Interviewer: What does the starting design look like against its target, a bacterial HIT domain-containing protein? Here are the two chains.

Target: MDCIFCKIIANEIPSTKVFDSERLIVIEDISAQAPTHLLVIPKKHYDSILDCDDDLFMTEAIAAARELSKKYKVDEKGFRLVINTNEEGGQTVFHLHMHIIGGRQLTGQMG

Starting minibinder: GLDIITLTREEAFELQREVVKALKENKNKASEIILRILERVKRRAERKGMKRYKVVAPVSLVPNSFARRMVATYARYYFGGLGNSVEFQ

The predicted pose of the binder on its target:
């Protein structure tokens, strides 16, 4: 499949993988918006959250986010989880992914 | 950015026309078109001996802002280990 995240999962494009399980990977975002900016990506291709009917992915994604927040030391000061959906939601790669953003003061502005 | 390489007019027109069309029909087709164009640029850069470069295109040739954002995002991942990017001017 000519999806850039599928190619990253298949190791056809290099990435910094910080978590790897049967159902998902987590990589560092190459264009980080914050000192901690991670992407939680299902290994199965879904275009967006609208196509994902696998409740185990979301459960494991949240668990991975909690674990990584401690590893990256953003658990106490705070972080944000974001899933962008479709064009007006700011989704530019149509393979479902959740952002973990932290390590600095985030603004209250949501878009 | 050290070296500069430009998208051809044909590549820019393809981005504007075919990516925008694909976004309405099949978003994975948009991904395919972008990756194919990025591979062509990479091969041109290699033939010129460029290793670190910025890919540029006029905003006027790709007026759709979402298509420009997609291309910029894809370029970051596609070129990521080299630090190369796509910018619209």
């Amino acid at each position: 499949m000519d999806c850039i995240f599928c190619k990253i999962i298949a190791n056809e494009i290099p990435s910094t993988k910080v978590f790897d399980s049967e159902r998902l990977i987590v990589i560092e975002d190459i264009s980080a918006q914050a000192p901690t900016h991670l992407l939680v990506i299902p290994k199965k291709h879904y275009d967006s959250i609208l196509d994902c009917d696998d409740d185990l992915f979301m459960t494991e994604a949240i668990a991975a986010a909690r674990e990584l927040s401690k590893k990256y030391k953003v658990d106490e000061k705070g972080f944000r989880l974001v899933i962008n959906t479709n064009e007006e939601g700011g989704q530019t790669v149509f393979h479902l992914h959740m952002h973990i953003i932290g390590g600095r003061q985030l603004t209250g502005q949501m878009g | 950015g050290l070296d500069i390489i430009t998208l051809t007019r044909e590549e820019a027109f393809e981005l504007q026309r075919e990516v925008v069309k694909a976004l309405k029909e099949n978003k994975n087709k948009a991904s395919e078109i972008i990756l194919r164009i990025l591979e062509r640029v990479k091969r041109r850069a290699e033939r010129k001996g460029m290793k670190r470069y910025k890919v540029v295109a006029p905003v006027s040739l790709v007026p759709n802002s979402f298509a420009r954002r997609m291309v910029a995002t894809y370029a970051r991942y596609y070129f990521g280990g080299l630090g190369n990017s796509v910018e619209f001017q």

Designer: The binder has 89 residues and meets the target with its second and third helices. Every structure and outcome here is a computed prediction, untested by experiment.

On helix 3, the binder's Y77 sits among the target's hydrophobic I4, F5, I8, I30 and L39 and hydrogen bonds to its D29. The binder's Y74 rests on target I4 and V93, while its F66, M70 and T73 gather around the target loop carrying T92 and F94. On helix 2, the binder's L35 lies against target D2, I4 and K7.

Interviewer: The first trial is R69E, on helix 3. What does reversing that charge do?

Designer: The predicted effect is neutral, so the starting design remains the baseline, the best design so far. The binder's arginine only grazes target T92, and the glutamate settles against it. Neither forms a salt bridge here, which may be why the sign of the charge matters so little.

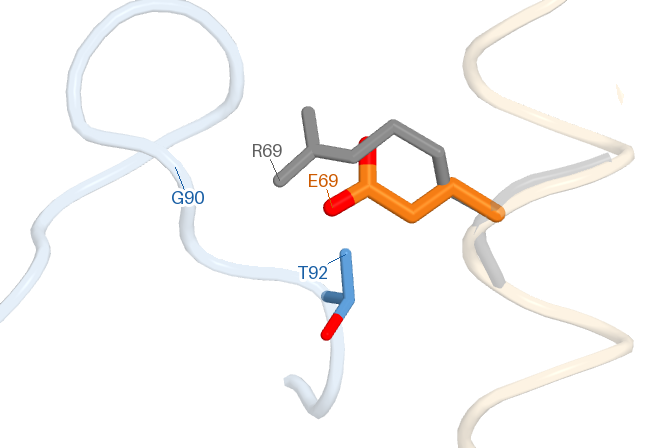
R69E beside target G90 and T92, with the old side chain in gray, the new one in orange and target residues in blue. In every panel, a dashed line is a polar contact in that particular model; the discussion ignores those that don't recur across predictions.

Interviewer: What about Y77R, further along that helix?

Designer: It is predicted to bind far more weakly, and it is dropped. The tyrosine lies against target I4, F5, I8, I30 and L39 while hydrogen bonding to D29. With arginine, the binder has no reliable placement, so there are no new contacts to read. A likely reason is that a flexible, charged side chain cannot stand in for an aromatic ring in such nonpolar surroundings.

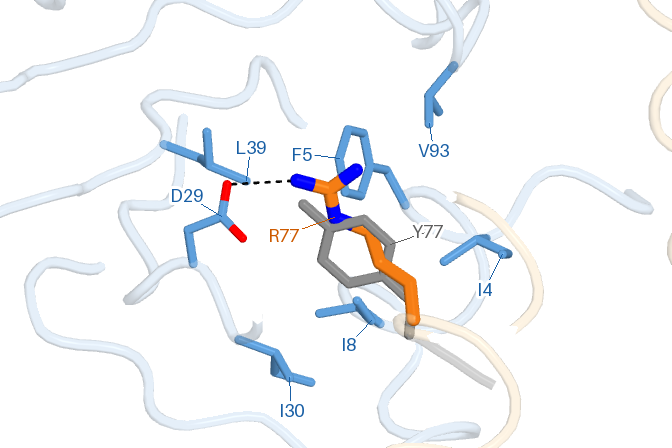
Y77R with target I4, F5, I8, D29, I30, L39 and V93.

Interviewer: How do E32R on helix 2 and Y74R on helix 3 fare together?

Designer: The pair underperforms in silico, and neither is kept. E32R removes a negative charge from beside target D2 and stays in contact with it, which looks favorable. Y74R keeps target I4 but trades contact with V93 for a hydrogen bond to the T92 backbone. Among other shifts, the binder's Y77 loses its hydrogen bond to target D29. I suspect the cost lies in putting a charge against hydrophobic residues, but the trial cannot separate the two replacements.

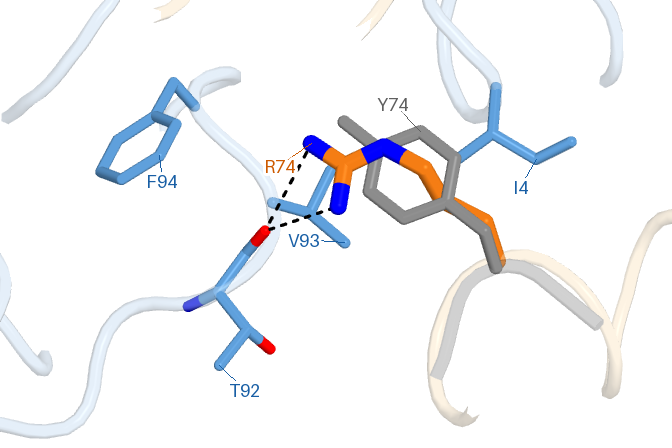
Y74R with target I4, T92, V93 and F94.

Interviewer: And F66I, which swaps one hydrophobic residue for another on helix 3?

Designer: That makes a poorer predicted binder, so the baseline stands. The phenylalanine spans target E87, Q91, T92 and F94, whereas isoleucine reaches only E87. Being hydrophobic is apparently not enough, and the ring's length and flat face probably matter.

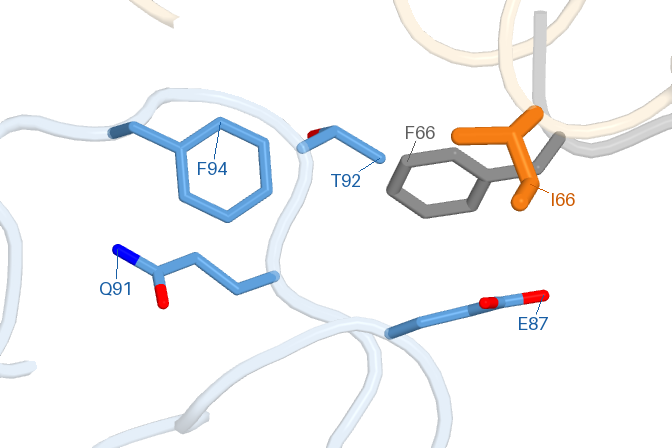
F66I with target E87, Q91, T92 and F94.

Interviewer: What happens with R76H, also on helix 3?

Designer: It comes out about level with the baseline and is not adopted. The arginine touches target I30 and S31 and hydrogen bonds to that serine. Histidine touches both too, with hydrogen bonds to target D29 and the S31 backbone, while the binder's Y77 loses contact with target I30. The gains and losses may simply cancel.

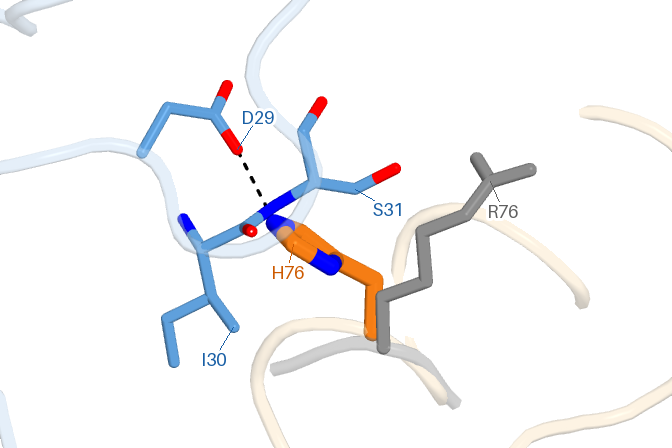
R76H with target D29, I30 and S31.

Interviewer: Suppose K27E on helix 2 is combined with T73I on helix 3?

Designer: The predicted effect is strongly negative, and both are discarded. In the baseline, the binder's K27 leans on target F94, and its T73 touches and hydrogen bonds to target T92. The variant has no dependable binding geometry. Isoleucine lacks the hydroxyl for that hydrogen bond, and glutamate reverses the lysine's charge, so either or both could be responsible.

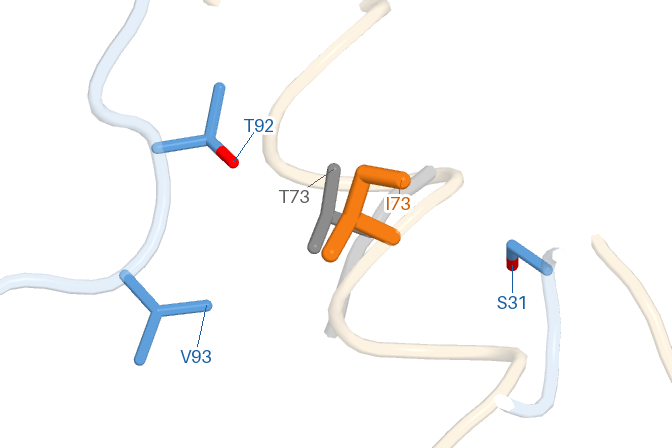
T73I with target S31, T92 and V93.

Interviewer: N28G removes a side chain from helix 2. How does that go?

Designer: Predicted binding is essentially unchanged, and the baseline keeps N28. The asparagine hydrogen bonds to target D47, while glycine makes no lasting contact. That bond seems dispensable, perhaps because water can satisfy the same polar groups.

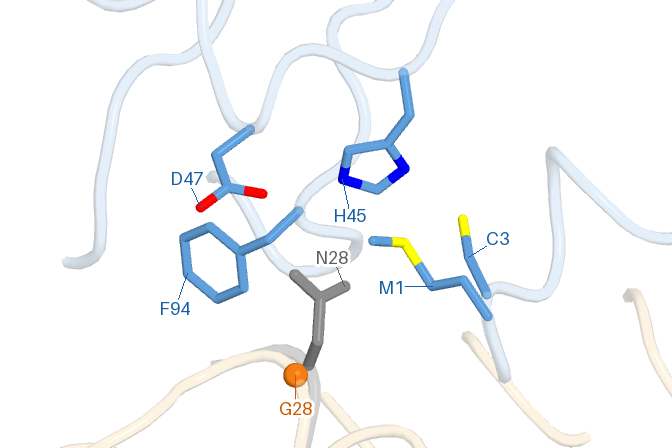
N28G with target M1, C3, H45, D47 and F94.

Interviewer: What about K27E paired with F66K?

Designer: Together they are expected to hurt, so neither stays. The binder's E27 still rests on target F94. Its K66 keeps target E87 and F94 but loses Q91 and T92, and a new salt bridge from binder R69 to target E87 does not rescue the design. Since K27E is compatible with a defined complex here, suspicion for the earlier collapse leans toward T73I or that particular combination, though neither replacement is tested alone.

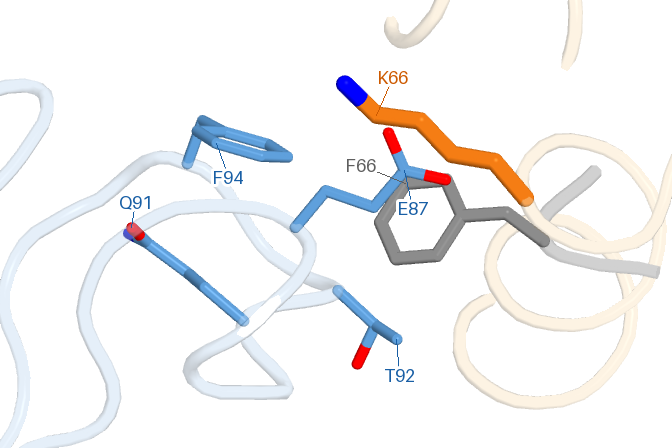
F66K with target E87, Q91, T92 and F94.

Interviewer: What does L35R do on helix 2?

Designer: It makes no real predicted difference, and the leucine stays. Leucine lies against target D2, I4 and K7. Arginine forms a salt bridge with D2, but gives up I4 and brings its positive charge near K7. The binder's Y77 also loses its hydrogen bond to target D29, while its Y78 gains one to target D2. It reads as an even trade.

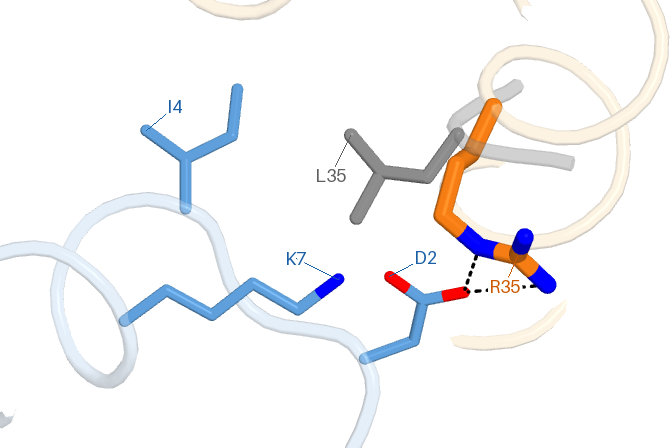
L35R with target D2, I4 and K7.

Interviewer: And arginine on helix 3, as F66R?

Designer: This version is predicted to bind more weakly and is set aside. The arginine makes a salt bridge with target E87, but the ring's contacts with Q91, T92 and F94 disappear, and the binder's M70 comes away from target T92. The charge pair seems to be worth less than the surface the ring covers.

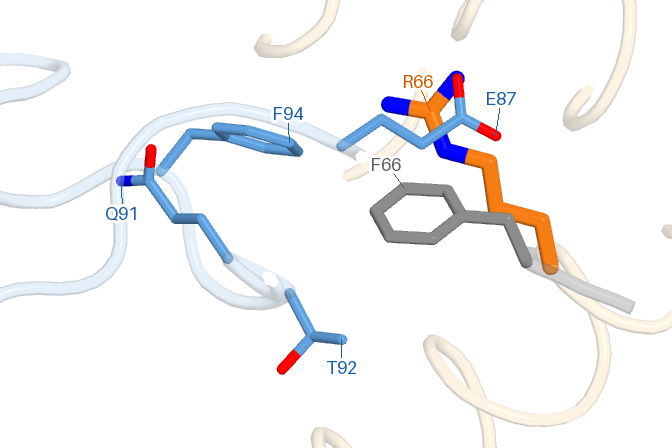
F66R with target E87, Q91, T92 and F94.

Interviewer: How about the opposite charge, F66E?

Designer: It also underperforms in silico, leaving the baseline as it is. Of the ring's partners, glutamate keeps only target E87, which has the same charge, although binder R69 gains a salt bridge to that residue. Repulsion may contribute, but hydrophobic, positive and negative replacements all fall short here. All lose this position's contact with target Q91 and T92, which is the likelier common cause.

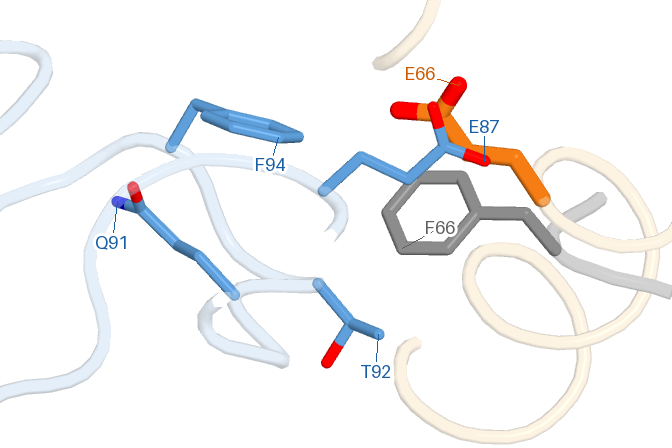
F66E with target E87, Q91, T92 and F94.

Interviewer: What comes of L82F, further down helix 3?

Designer: It is predicted to bind more tightly and becomes the baseline. The leucine has no consistent contact with the target, whereas phenylalanine reaches I13 and P14 on a target loop. The binder's Y78 joins it on I13, and its Y77 shifts onto target D29 and V93 and off I8. Binder M70 and R76 loosen from target T92 and S31, respectively. The gain plausibly comes from the larger ring covering a nonpolar patch that leucine leaves unused.

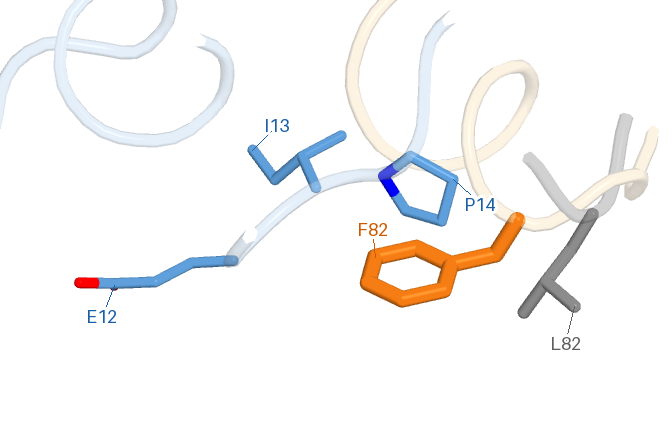
L82F with target E12, I13 and P14, with the old binder laid onto the new pose.

Interviewer: From that baseline, what does L35Y do?

Designer: It gives a much poorer predicted binder and is not kept. In this baseline the leucine touches target D2, C3, I4 and K7, and tyrosine retains all but C3. The binder's S31 loses its hydrogen bond to the target's D2 backbone, and its Y77 leaves target V93. A rigid ring may nudge helix 2 out of place where a flexible arginine can adapt, but these modest contact changes do not fully explain so large a drop.

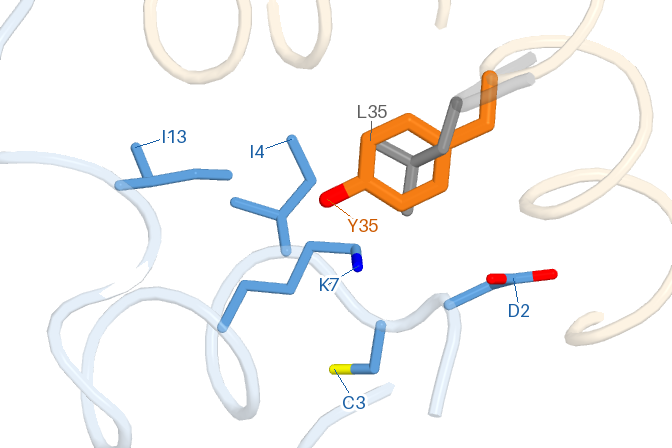
L35Y with target D2, C3, I4, K7 and I13.

Interviewer: And tyrosine on helix 3, as R76Y?

Designer: That is expected to hurt badly, so the baseline holds. The arginine now only brushes target I30 and S31. Tyrosine presses against both and against D29, hydrogen bonding to D29 and to the backbone of the other two. Meanwhile, the binder's Y77 loses target I30 and V93 and picks up L39. The new ring may crowd its important neighbor, though that is uncertain, since histidine also costs Y77 its I30 contact without harm. Extra hydrogen bonds alone do not ensure a better prediction.

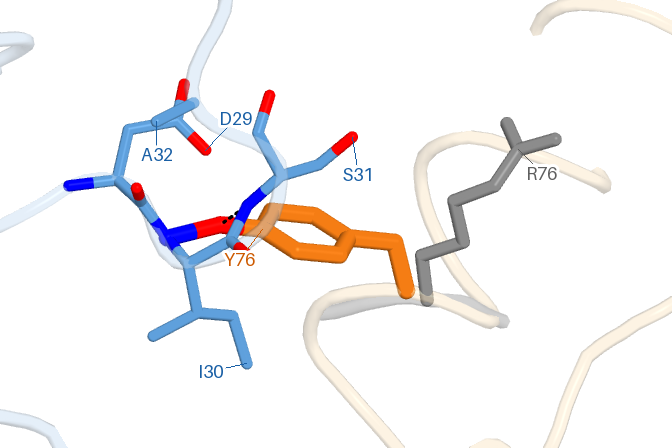
R76Y with target D29, I30, S31 and A32.

Interviewer: What about A72E with R76L, both on helix 3?

Designer: The pair outperforms the baseline in silico, and both are carried forward. Binder position 72 has no persistent target contact as either alanine or glutamate. L76 rests on target S31, which the arginine only skims, and the binder's M70 regains target T92. Leucine may fit this edge without disturbing Y77, and glutamate may act through the helix or overall charge. The contacts explain little, and neither replacement can take the credit alone.

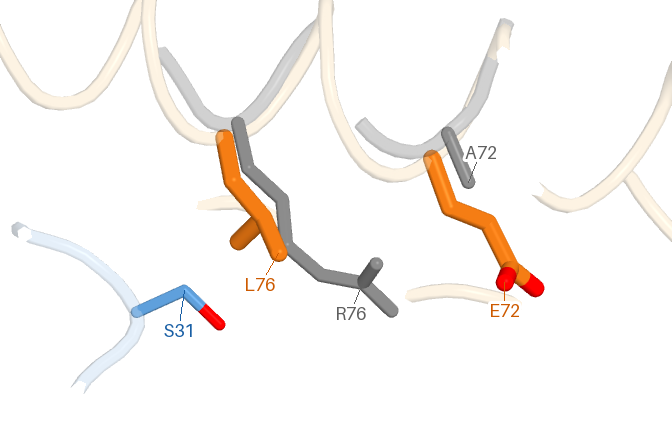
R76L and A72E with target S31.

Interviewer: How does M70Q with F82V compare, on the same helix?

Designer: It is predicted to bind far more weakly, and both are dropped. The binder's methionine lies on target T92 and F94, and glutamine exchanges that for a hydrogen bond to the T92 backbone. Valine at binder position 82 no longer reaches target I13 and P14. Losing nonpolar contact in two separate places probably explains the drop, but the share of each is unknown.

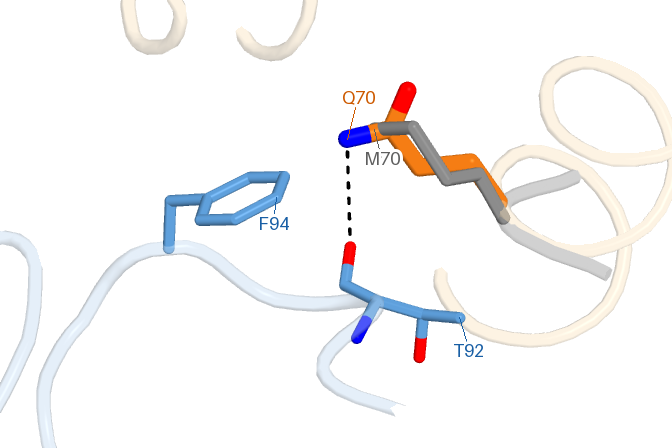
M70Q with target T92 and F94.

Interviewer: Which design comes out best overall?

Designer: The one carrying A72E, R76L and L82F. It is a far better predicted binder than the start, and its interface is modelled with confidence.

Final design: GLDIITLTREEAFELQREVVKALKENKNKASEIILRILERVKRRAERKGMKRYKVVAPVSLVPNSFARRMVETYALYYFGGFGNSVEFQ

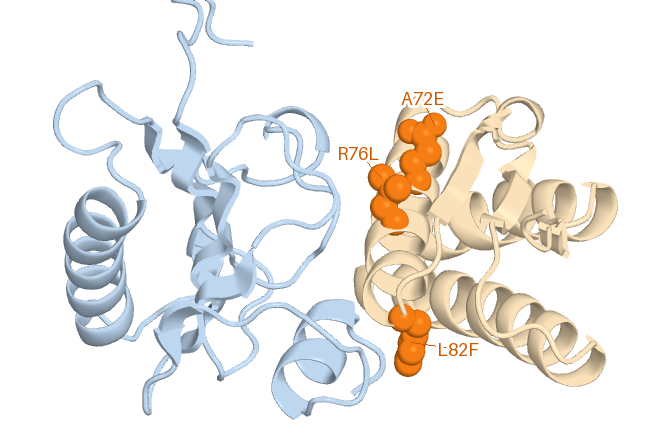
The whole final complex, with the target in pale blue, the binder in pale orange and the side chains changed by A72E, R76L and L82F as orange spheres.

Interviewer: So what does this target want from a binder?

Designer: The predictions favor aromatic rings spread along binder helix 3: F66 across target E87, Q91, T92 and F94, Y77 among target I4, F5, I30 and V93 with a hydrogen bond to D29, and F82 on target I13 and P14. They also support keeping the binder's nonpolar M70, hydrogen-bonding T73 and aromatic Y74, though that evidence comes from paired replacements.

At binder positions 35 and 76, leucine serves well and some polar side chains are tolerated, but tyrosine fares very badly. Positions 28 and 69 appear indifferent to the replacements tried. Above all, the predictions argue against giving up the rings at 66 and 77, and against trading broad nonpolar contact for a salt bridge or a hydrogen bond.